The target is a thioredoxin family protein from Chloroflexota.

Target sequence: MKIELLWFDGCPNHKAADKLLSQTLSELDISDPIQRIEVPDLATGEQTKFAGSPSIRIDDIDIDPTYEDTGDYTPRCRVYFTSDGFKGVPEKAWIVDSLGRASQEIAALNS

Starting binder sequence: SERRFLRDLKKFVNAKAIQPEPGESADEWAHRTLRLFLRSRGEDLSPEEQKRLFPRALSNLRSAHNDMMKNQ

Structure prediction before any mutation:
């Protein structure tokens, strides 16, 4: 599966999101590497359709179930509406659910 | 409803790239952001709705600000 962490240096939350993602992969025994993509400018934001820092995608799908493409790809911080209110990092359950979906798709292709 | 109000606020913050300014406290950013959100929506909230919704909105915005500034 393809695992991406998109980040902007001006928003330090990517460090916490990286730790959460790395820990979740280890807990699930997933060895696929994290592709870490820095988004330092608008041109890169446009190329990646950057939704703010940090963003996590599994097989090109944003892990936030309420994700919408706003058309604003400016390097900036992203706010998540989690079960615990507004946070600067995504909810762990979204990572788990997205990894589970991707794993099921791989299993289906191999059967 | 409160959940819809907060959902719309989150979408507004992300869509408008409203970032904390240098030296801006969590309270300052939260109040500035809420003011901009209310102006953009043009909603006429009753005093009762304001009393109910604004504390929750400000609390959530302060929490987001704290997360964004966690490593500074």
């Amino acid at each position: 599966m393809k695992i991406e962490l998109l980040w902007f240096d001006g928003c330090p939350n990517h460090k916490a999101a990286d730790k959460l993602l790395s820990q979740t992969l280890s807990e699930l025994d997933i060895s696929d590497p994290i592709q870490r993509i820095e988004v330092p400018d608008l041109a890169t934001g446009e190329q990646t359709k950057f939704a703010g820092s940090p963003s996590i995608r599994i097989d090109d799908i944003d892990i936030d179930p309420t994700y919408e493409d706003t058309g604003d790809y400016t390097p900036r911080c992203r706010v998540y509406f989690t079960s615990d209110g507004f946070k600067g990092v995504p909810e762990k359950a979204w990572i788990v659910d997205s990894l589970g979906r991707a794993s099921q798709e791989i299993a289906a292709l191999n059967s | 409803s409160e959940r819809r109000f907060l959902r719309d606020l989150k979408k507004f913050v992300n869509a408008k790239a409203i970032q904390p300014e240098p030296g801006e406290s969590a309270d300052e950013w939260a109040h500035r952001t809420l003011r901009l959100f209310l102006r953009s929506r043009g909603e006429d909230l009753s005093p009762e709705e304001q009393k109910r919704l604004f504390p929750r909105a400000l609390s959530n915005l302060r929490s987001a600000h704290n997360d964004m500034m966690k490593n500074q």

All structures and outcomes here were computed by a prediction model, not measured, and real binding may differ.

The first candidate was N60E, in the binder's fourth helix. N60 lay against the target's F86 and hydrogen-bonded to its backbone. The predicted effect was a large loss of affinity, and the model could not place the binder with confidence. Glutamate is longer, charged and unable to donate a hydrogen bond, any of which might have spoiled the fit.

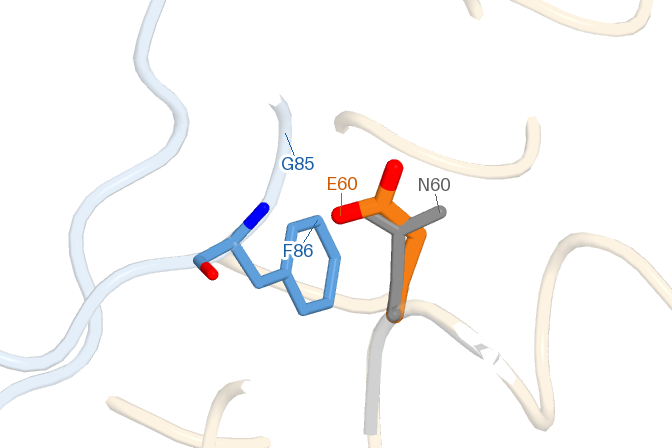
N60E overlaid on the earlier design's pose near G85 and F86, with the old side chain in gray, the new one in orange and target residues in blue. These views use one predicted model apiece and draw its polar contacts as dashes; the text goes by what most predictions agree on, which may be fewer bonds.

Next came A15L, in the first helix, where alanine rested on the target's T70. It badly hurt predicted binding. No reliable pose emerged, perhaps because leucine needed more room than this spot offered.

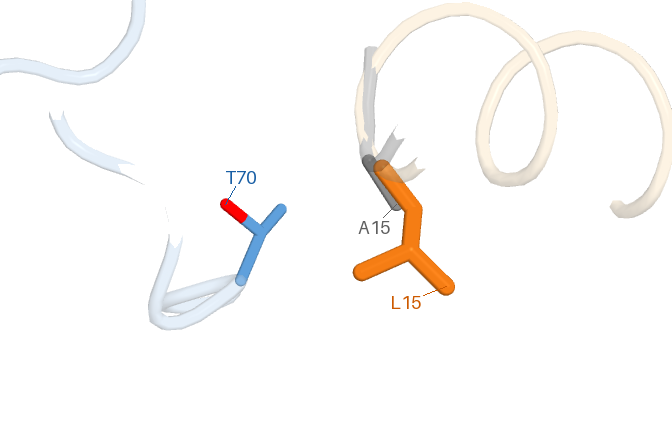
A15L beside the target's T70.

R7V replaced a first-helix arginine that leaned on the target's F81. The model suggested that affinity stayed about where it was, and the starting design remained the current lead. Valine also touched F81, while the binder's K10 gained a salt bridge to the target's D64. The ring apparently needed no positive charge at position 7.

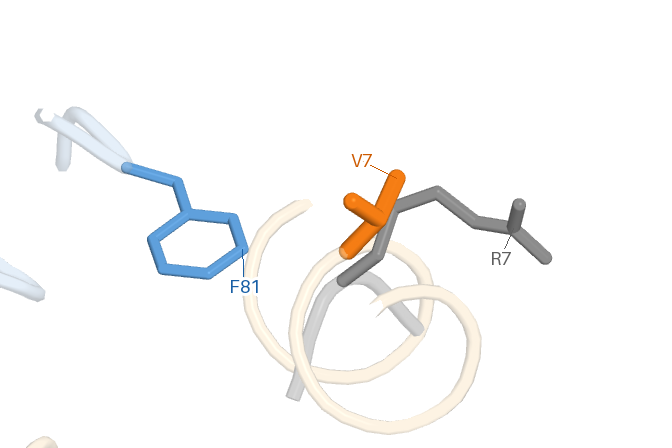
R7V beside the target's F81.

D67N changed a fourth-helix aspartate that touched the target's G88 and hydrogen-bonded to its backbone, while its own backbone bonded to the target's N13. The substitution seemed to diminish predicted affinity sharply, leaving the pose uncertain. Since asparagine is nearly the same size, aspartate's charge or its second hydrogen-bond-accepting oxygen probably mattered.

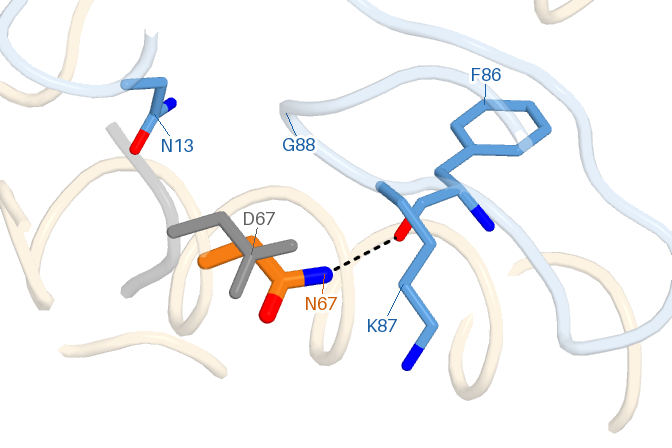
D67N with the target's N13, F86, K87 and G88.

A64L enlarged a fourth-helix alanine that sat against the target's V79. Under this substitution, the modelled interface became much weaker, with no dependable placement of the binder. Alanine may have allowed a close approach that leucine obstructed.

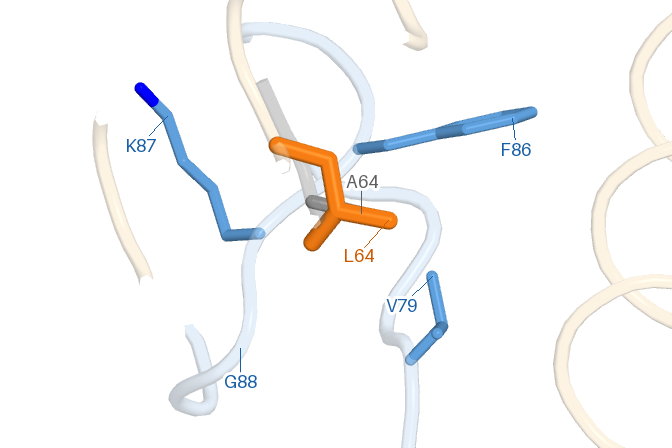
A64L among the target's V79, F86, K87 and G88.

V13I added a carbon to a first-helix valine that only grazed the target's V79. Here the model expected binding to rise, and the candidate became the current lead. Isoleucine settled against V79, and the binder's A64 picked up contact with the target's F86. The extra carbon likely filled a small hydrophobic gap.

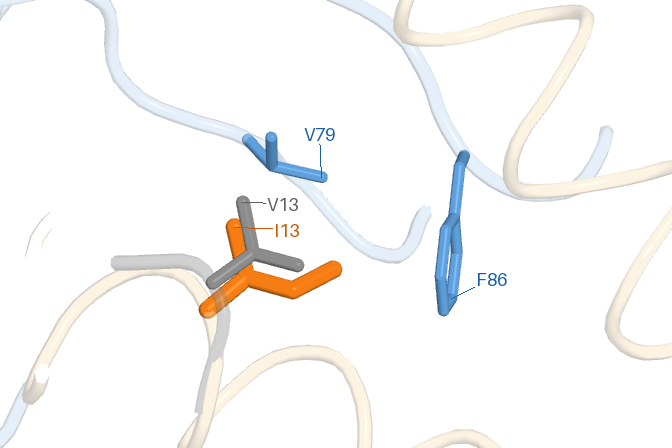
V13I near the target's V79 and F86.

Q19R altered a loop glutamine that lay along the target's R76 and hydrogen-bonded to the backbone of C77. The forecast was a steep drop in affinity. Arginine bonded to the backbone of the target's P75 instead. The binder's I13 gained contact with the target's F86, but its D67 lost the bond to the target's N13. A longer, positive side chain may have sat poorly beside R76.

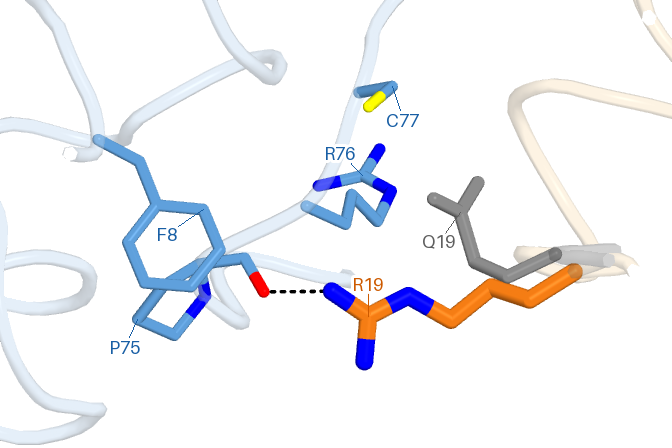
Q19R with the target's F8, P75, R76 and C77.

Then came I13L, swapping the isoleucine on the target's V79 for its isomer. It was very damaging to predicted binding. Leucine still touched V79, so the contacts did not explain the loss. Shape may have mattered, since valine and isoleucine both branch next to the backbone and leucine branches farther out.

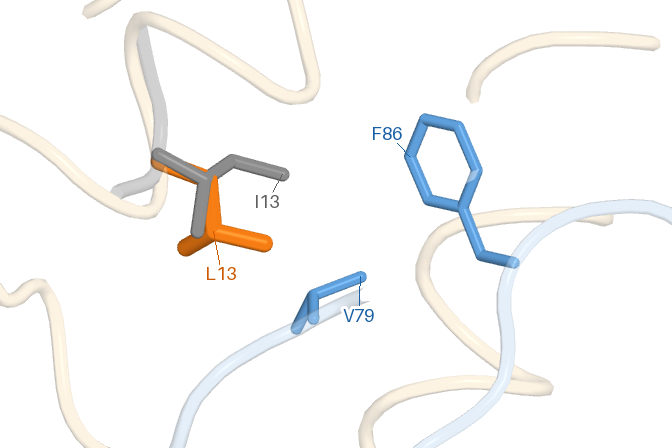
I13L near the target's V79 and F86.

L6Y replaced a first-helix leucine that nestled against the target's F81 and F86. The model put affinity far lower than before and found no convincing pose. Tyrosine's ring was plausibly too bulky to fit against the two phenylalanines.

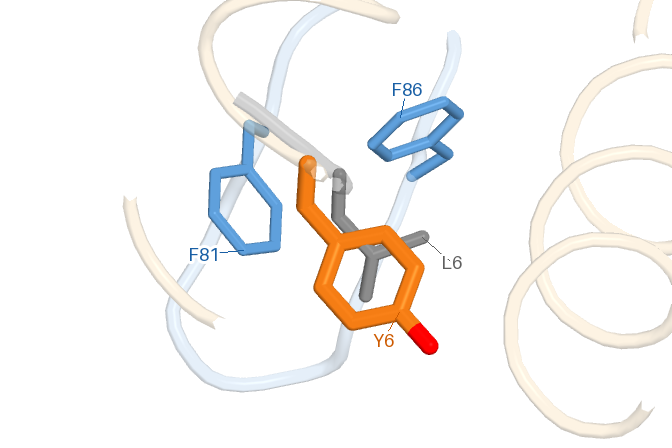
L6Y beside the target's F81 and F86.

L6S put a small polar residue in place of that leucine. It appeared to diminish predicted affinity, though less severely than tyrosine. Serine still touched both rings and the binder's Q72 met the target's P12, but the binder's L61 lost contact with the target's F86. Serine presumably buried less of the aromatic surface.

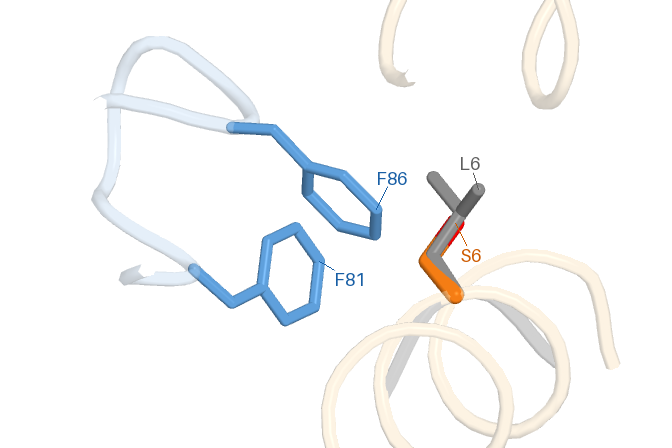
L6S beside the target's F81 and F86.

L6V tried a shorter hydrophobic side chain against the same rings. With it, the computed interface became far weaker and the pose unreliable. Because valine fared worse than serine, greasiness alone could not account for leucine's advantage. Its particular shape, and perhaps its greater ease in a helix, seemed to count.

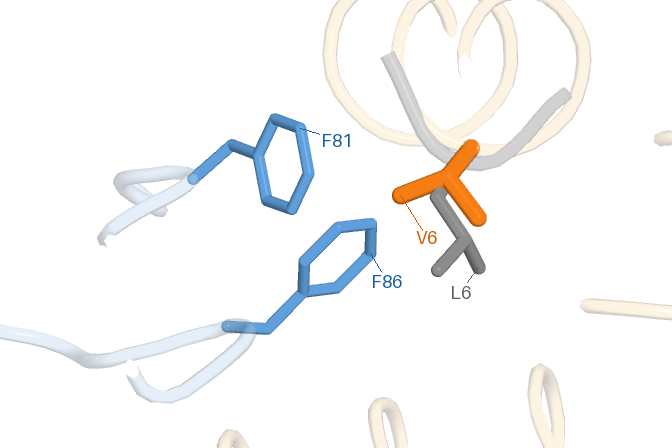
L6V beside the target's F81 and F86.

L61Y changed a fourth-helix leucine that also pressed on the target's F86. The model expected binding to fall a long way and could not settle on a pose. As at position 6, tyrosine may have crowded a space suited to leucine.

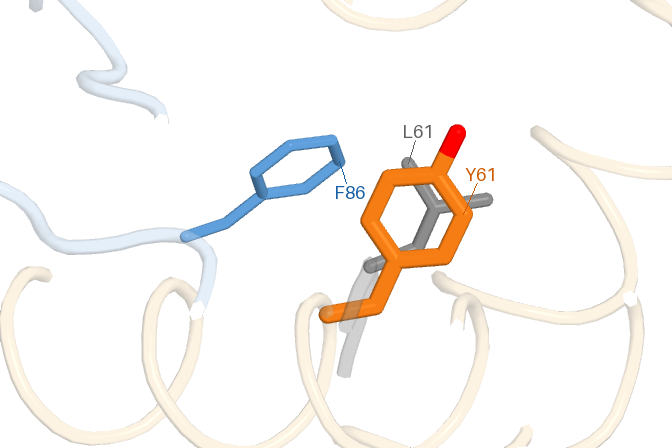
L61Y beside the target's F86.

A15S added a hydroxyl to the alanine resting on the target's T70. The prediction was reduced affinity, a milder loss than with leucine. Serine kept the contact, which left the cause unclear, though both results fitted a preference for something small and nonpolar.

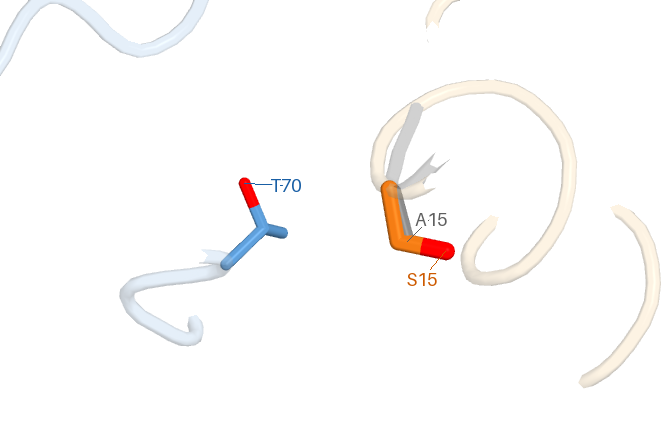
A15S beside the target's T70.

The next candidate, A17E, placed an acid on a loop where alanine touched the target's R76. It hurt predicted binding considerably. Glutamate touched R76 but formed no salt bridge. The binder's A15 and L61 lost their contacts with the target's T70 and F86, while its I13 and Q72 gained contacts with the target's F86 and P12. Repulsion from the target's nearby D72 was one possible cause.

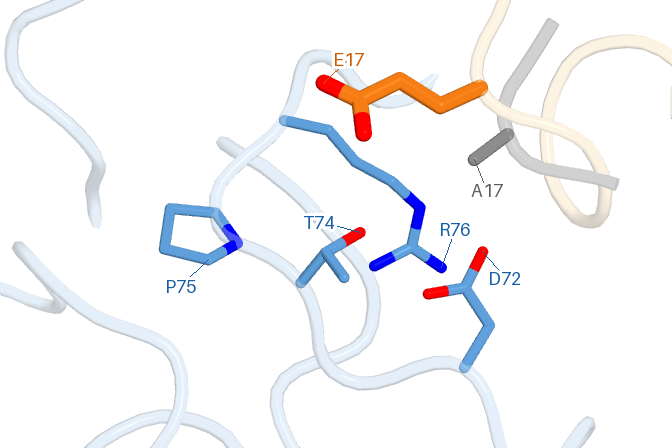
A17E with the target's D72, T74, P75 and R76.

K10V replaced a well-connected lysine in the first helix. It formed a salt bridge with the target's D64, hydrogen-bonded to T66 and lay across V79, F81 and F86. The model suggested higher affinity than before, and this became the current lead, with V13I retained. Valine kept all three hydrophobic contacts and gave up the polar ones. The binder's N14 also stopped packing against the target's V79, and its S63 lost a bond to the backbone of the target's F86. A compact nonpolar group probably suited this greasy patch better than a flexible, charged one.

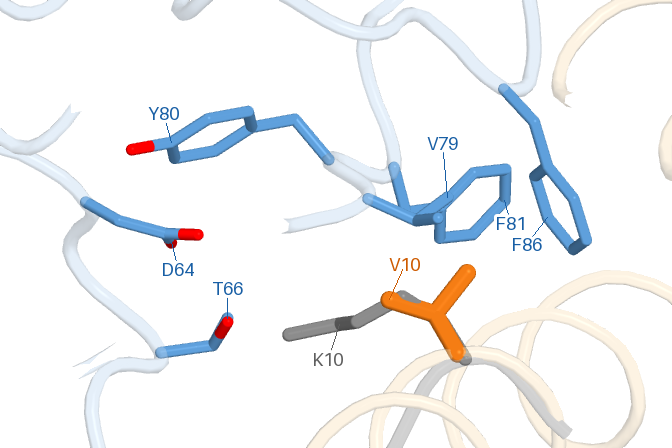
K10V among the target's D64, T66, V79, Y80, F81 and F86.

W29F changed a second-helix tryptophan that had no lasting contact with the target. It seemed to enhance predicted affinity and joined V13I and K10V in the current lead. Phenylalanine made no lasting contact either, but the binder's S63 regained its bond to the backbone of the target's F86. The benefit was presumably indirect, perhaps through the packing of the binder's own helices.

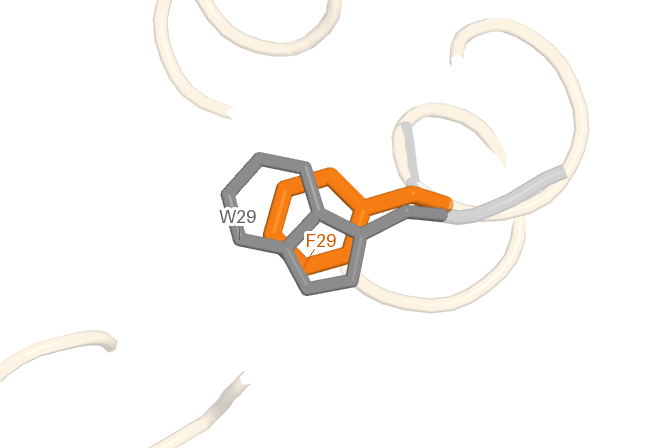
W29F, with no target residue close enough to be drawn.

N14T replaced a first-helix asparagine that hydrogen-bonded to the backbone of the target's V79 and, through its own backbone, to R76. The interface was predicted to become much weaker. Threonine made neither bond and merely brushed the target's T70, R76 and V79. The binder's M68 gained contact with V79, but its V10 and I13 lost theirs, and its K11 no longer packed on the target's E68. Asparagine's amide may have anchored this stretch of helix.

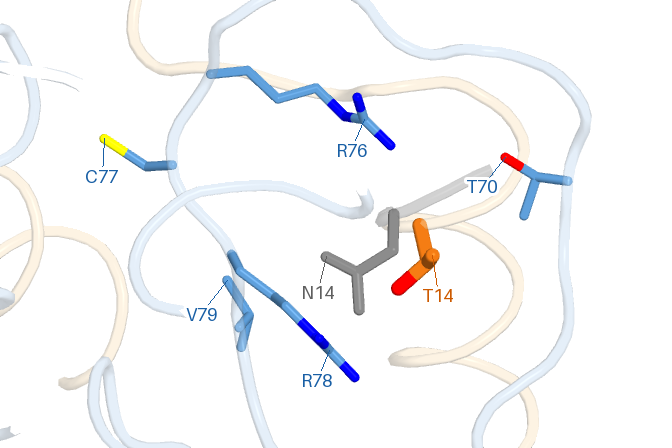
N14T with the target's T70, R76, C77, R78 and V79.

A17P returned to the loop alanine beside the target's R76. The model expected binding to hold roughly steady, so the current lead was unchanged. Proline touched the target's D72 as well as R76, while the binder's I13 lost contact with the target's V79. The loop seemed to tolerate a compact, uncharged residue.

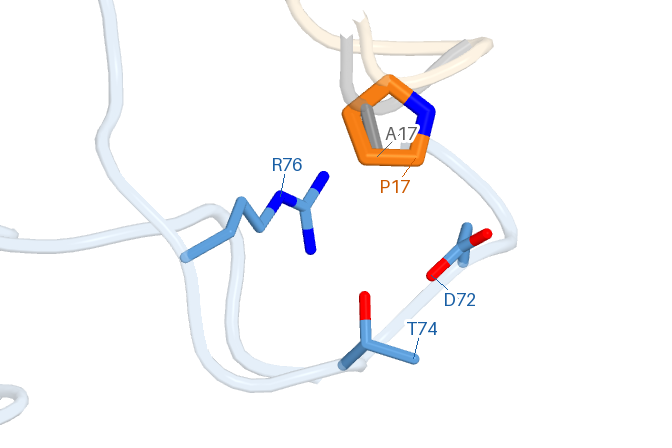
A17P with the target's D72, T74 and R76.

N14L put a hydrophobic side chain in place of the asparagine bonded to the target's R76 and V79. The computed result was a large loss of affinity. Leucine kept the backbone bond to R76 and touched the target's T70, but the bond to V79 was gone. As with threonine, the binder's M68 reached V79, while its I13 lost that contact and its K11 stopped packing on the target's E68. Both variants pointed to a need for the amide.

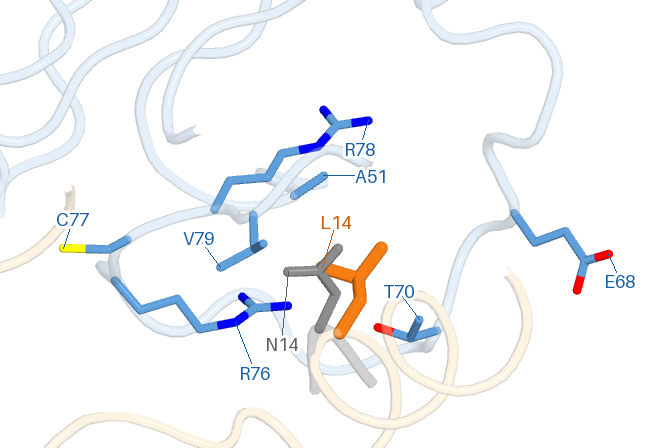
N14L with the target's A51, E68, T70, R76, C77, R78 and V79.

The best design overall carried K10V, V13I and W29F. It had a confidently modelled interface and was predicted to bind far better than the starting design.

Final binder sequence: SERRFLRDLVKFINAKAIQPEPGESADEFAHRTLRLFLRSRGEDLSPEEQKRLFPRALSNLRSAHNDMMKNQ

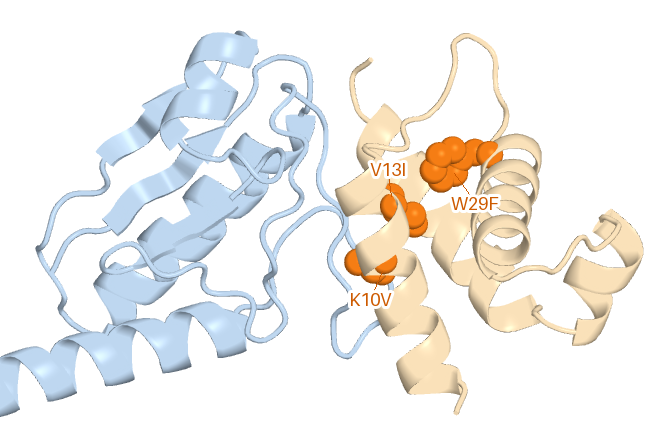
The final complex, with the target in pale blue, the binder in pale orange and side chains that differ from the start as orange spheres.

The predictions favored a binder that covered the target's V79, F81 and F86 with closely fitted aliphatic side chains: leucine at binder positions 6 and 61, valine at 10, isoleucine at 13 and alanine at 64. Around that patch, they favored keeping hydrogen bonds to the target's backbone, from the binder's N14, Q19, N60 and D67 to V79, C77, F86 and G88, respectively. Binder position 15 did best as alanine, 17 accepted alanine or proline, and 7 accepted arginine or valine. Away from the interface, phenylalanine was preferred to tryptophan at 29.

The model disfavored tyrosine at binder positions 6 and 61, leucine at 15 and 64, smaller residues at 6, glutamate at 17, and every replacement tried for those four polar anchors. Even near matches such as I13L and D67N carried large predicted costs, so this target appeared to want exact shape and hydrogen bonding as well as hydrophobic cover.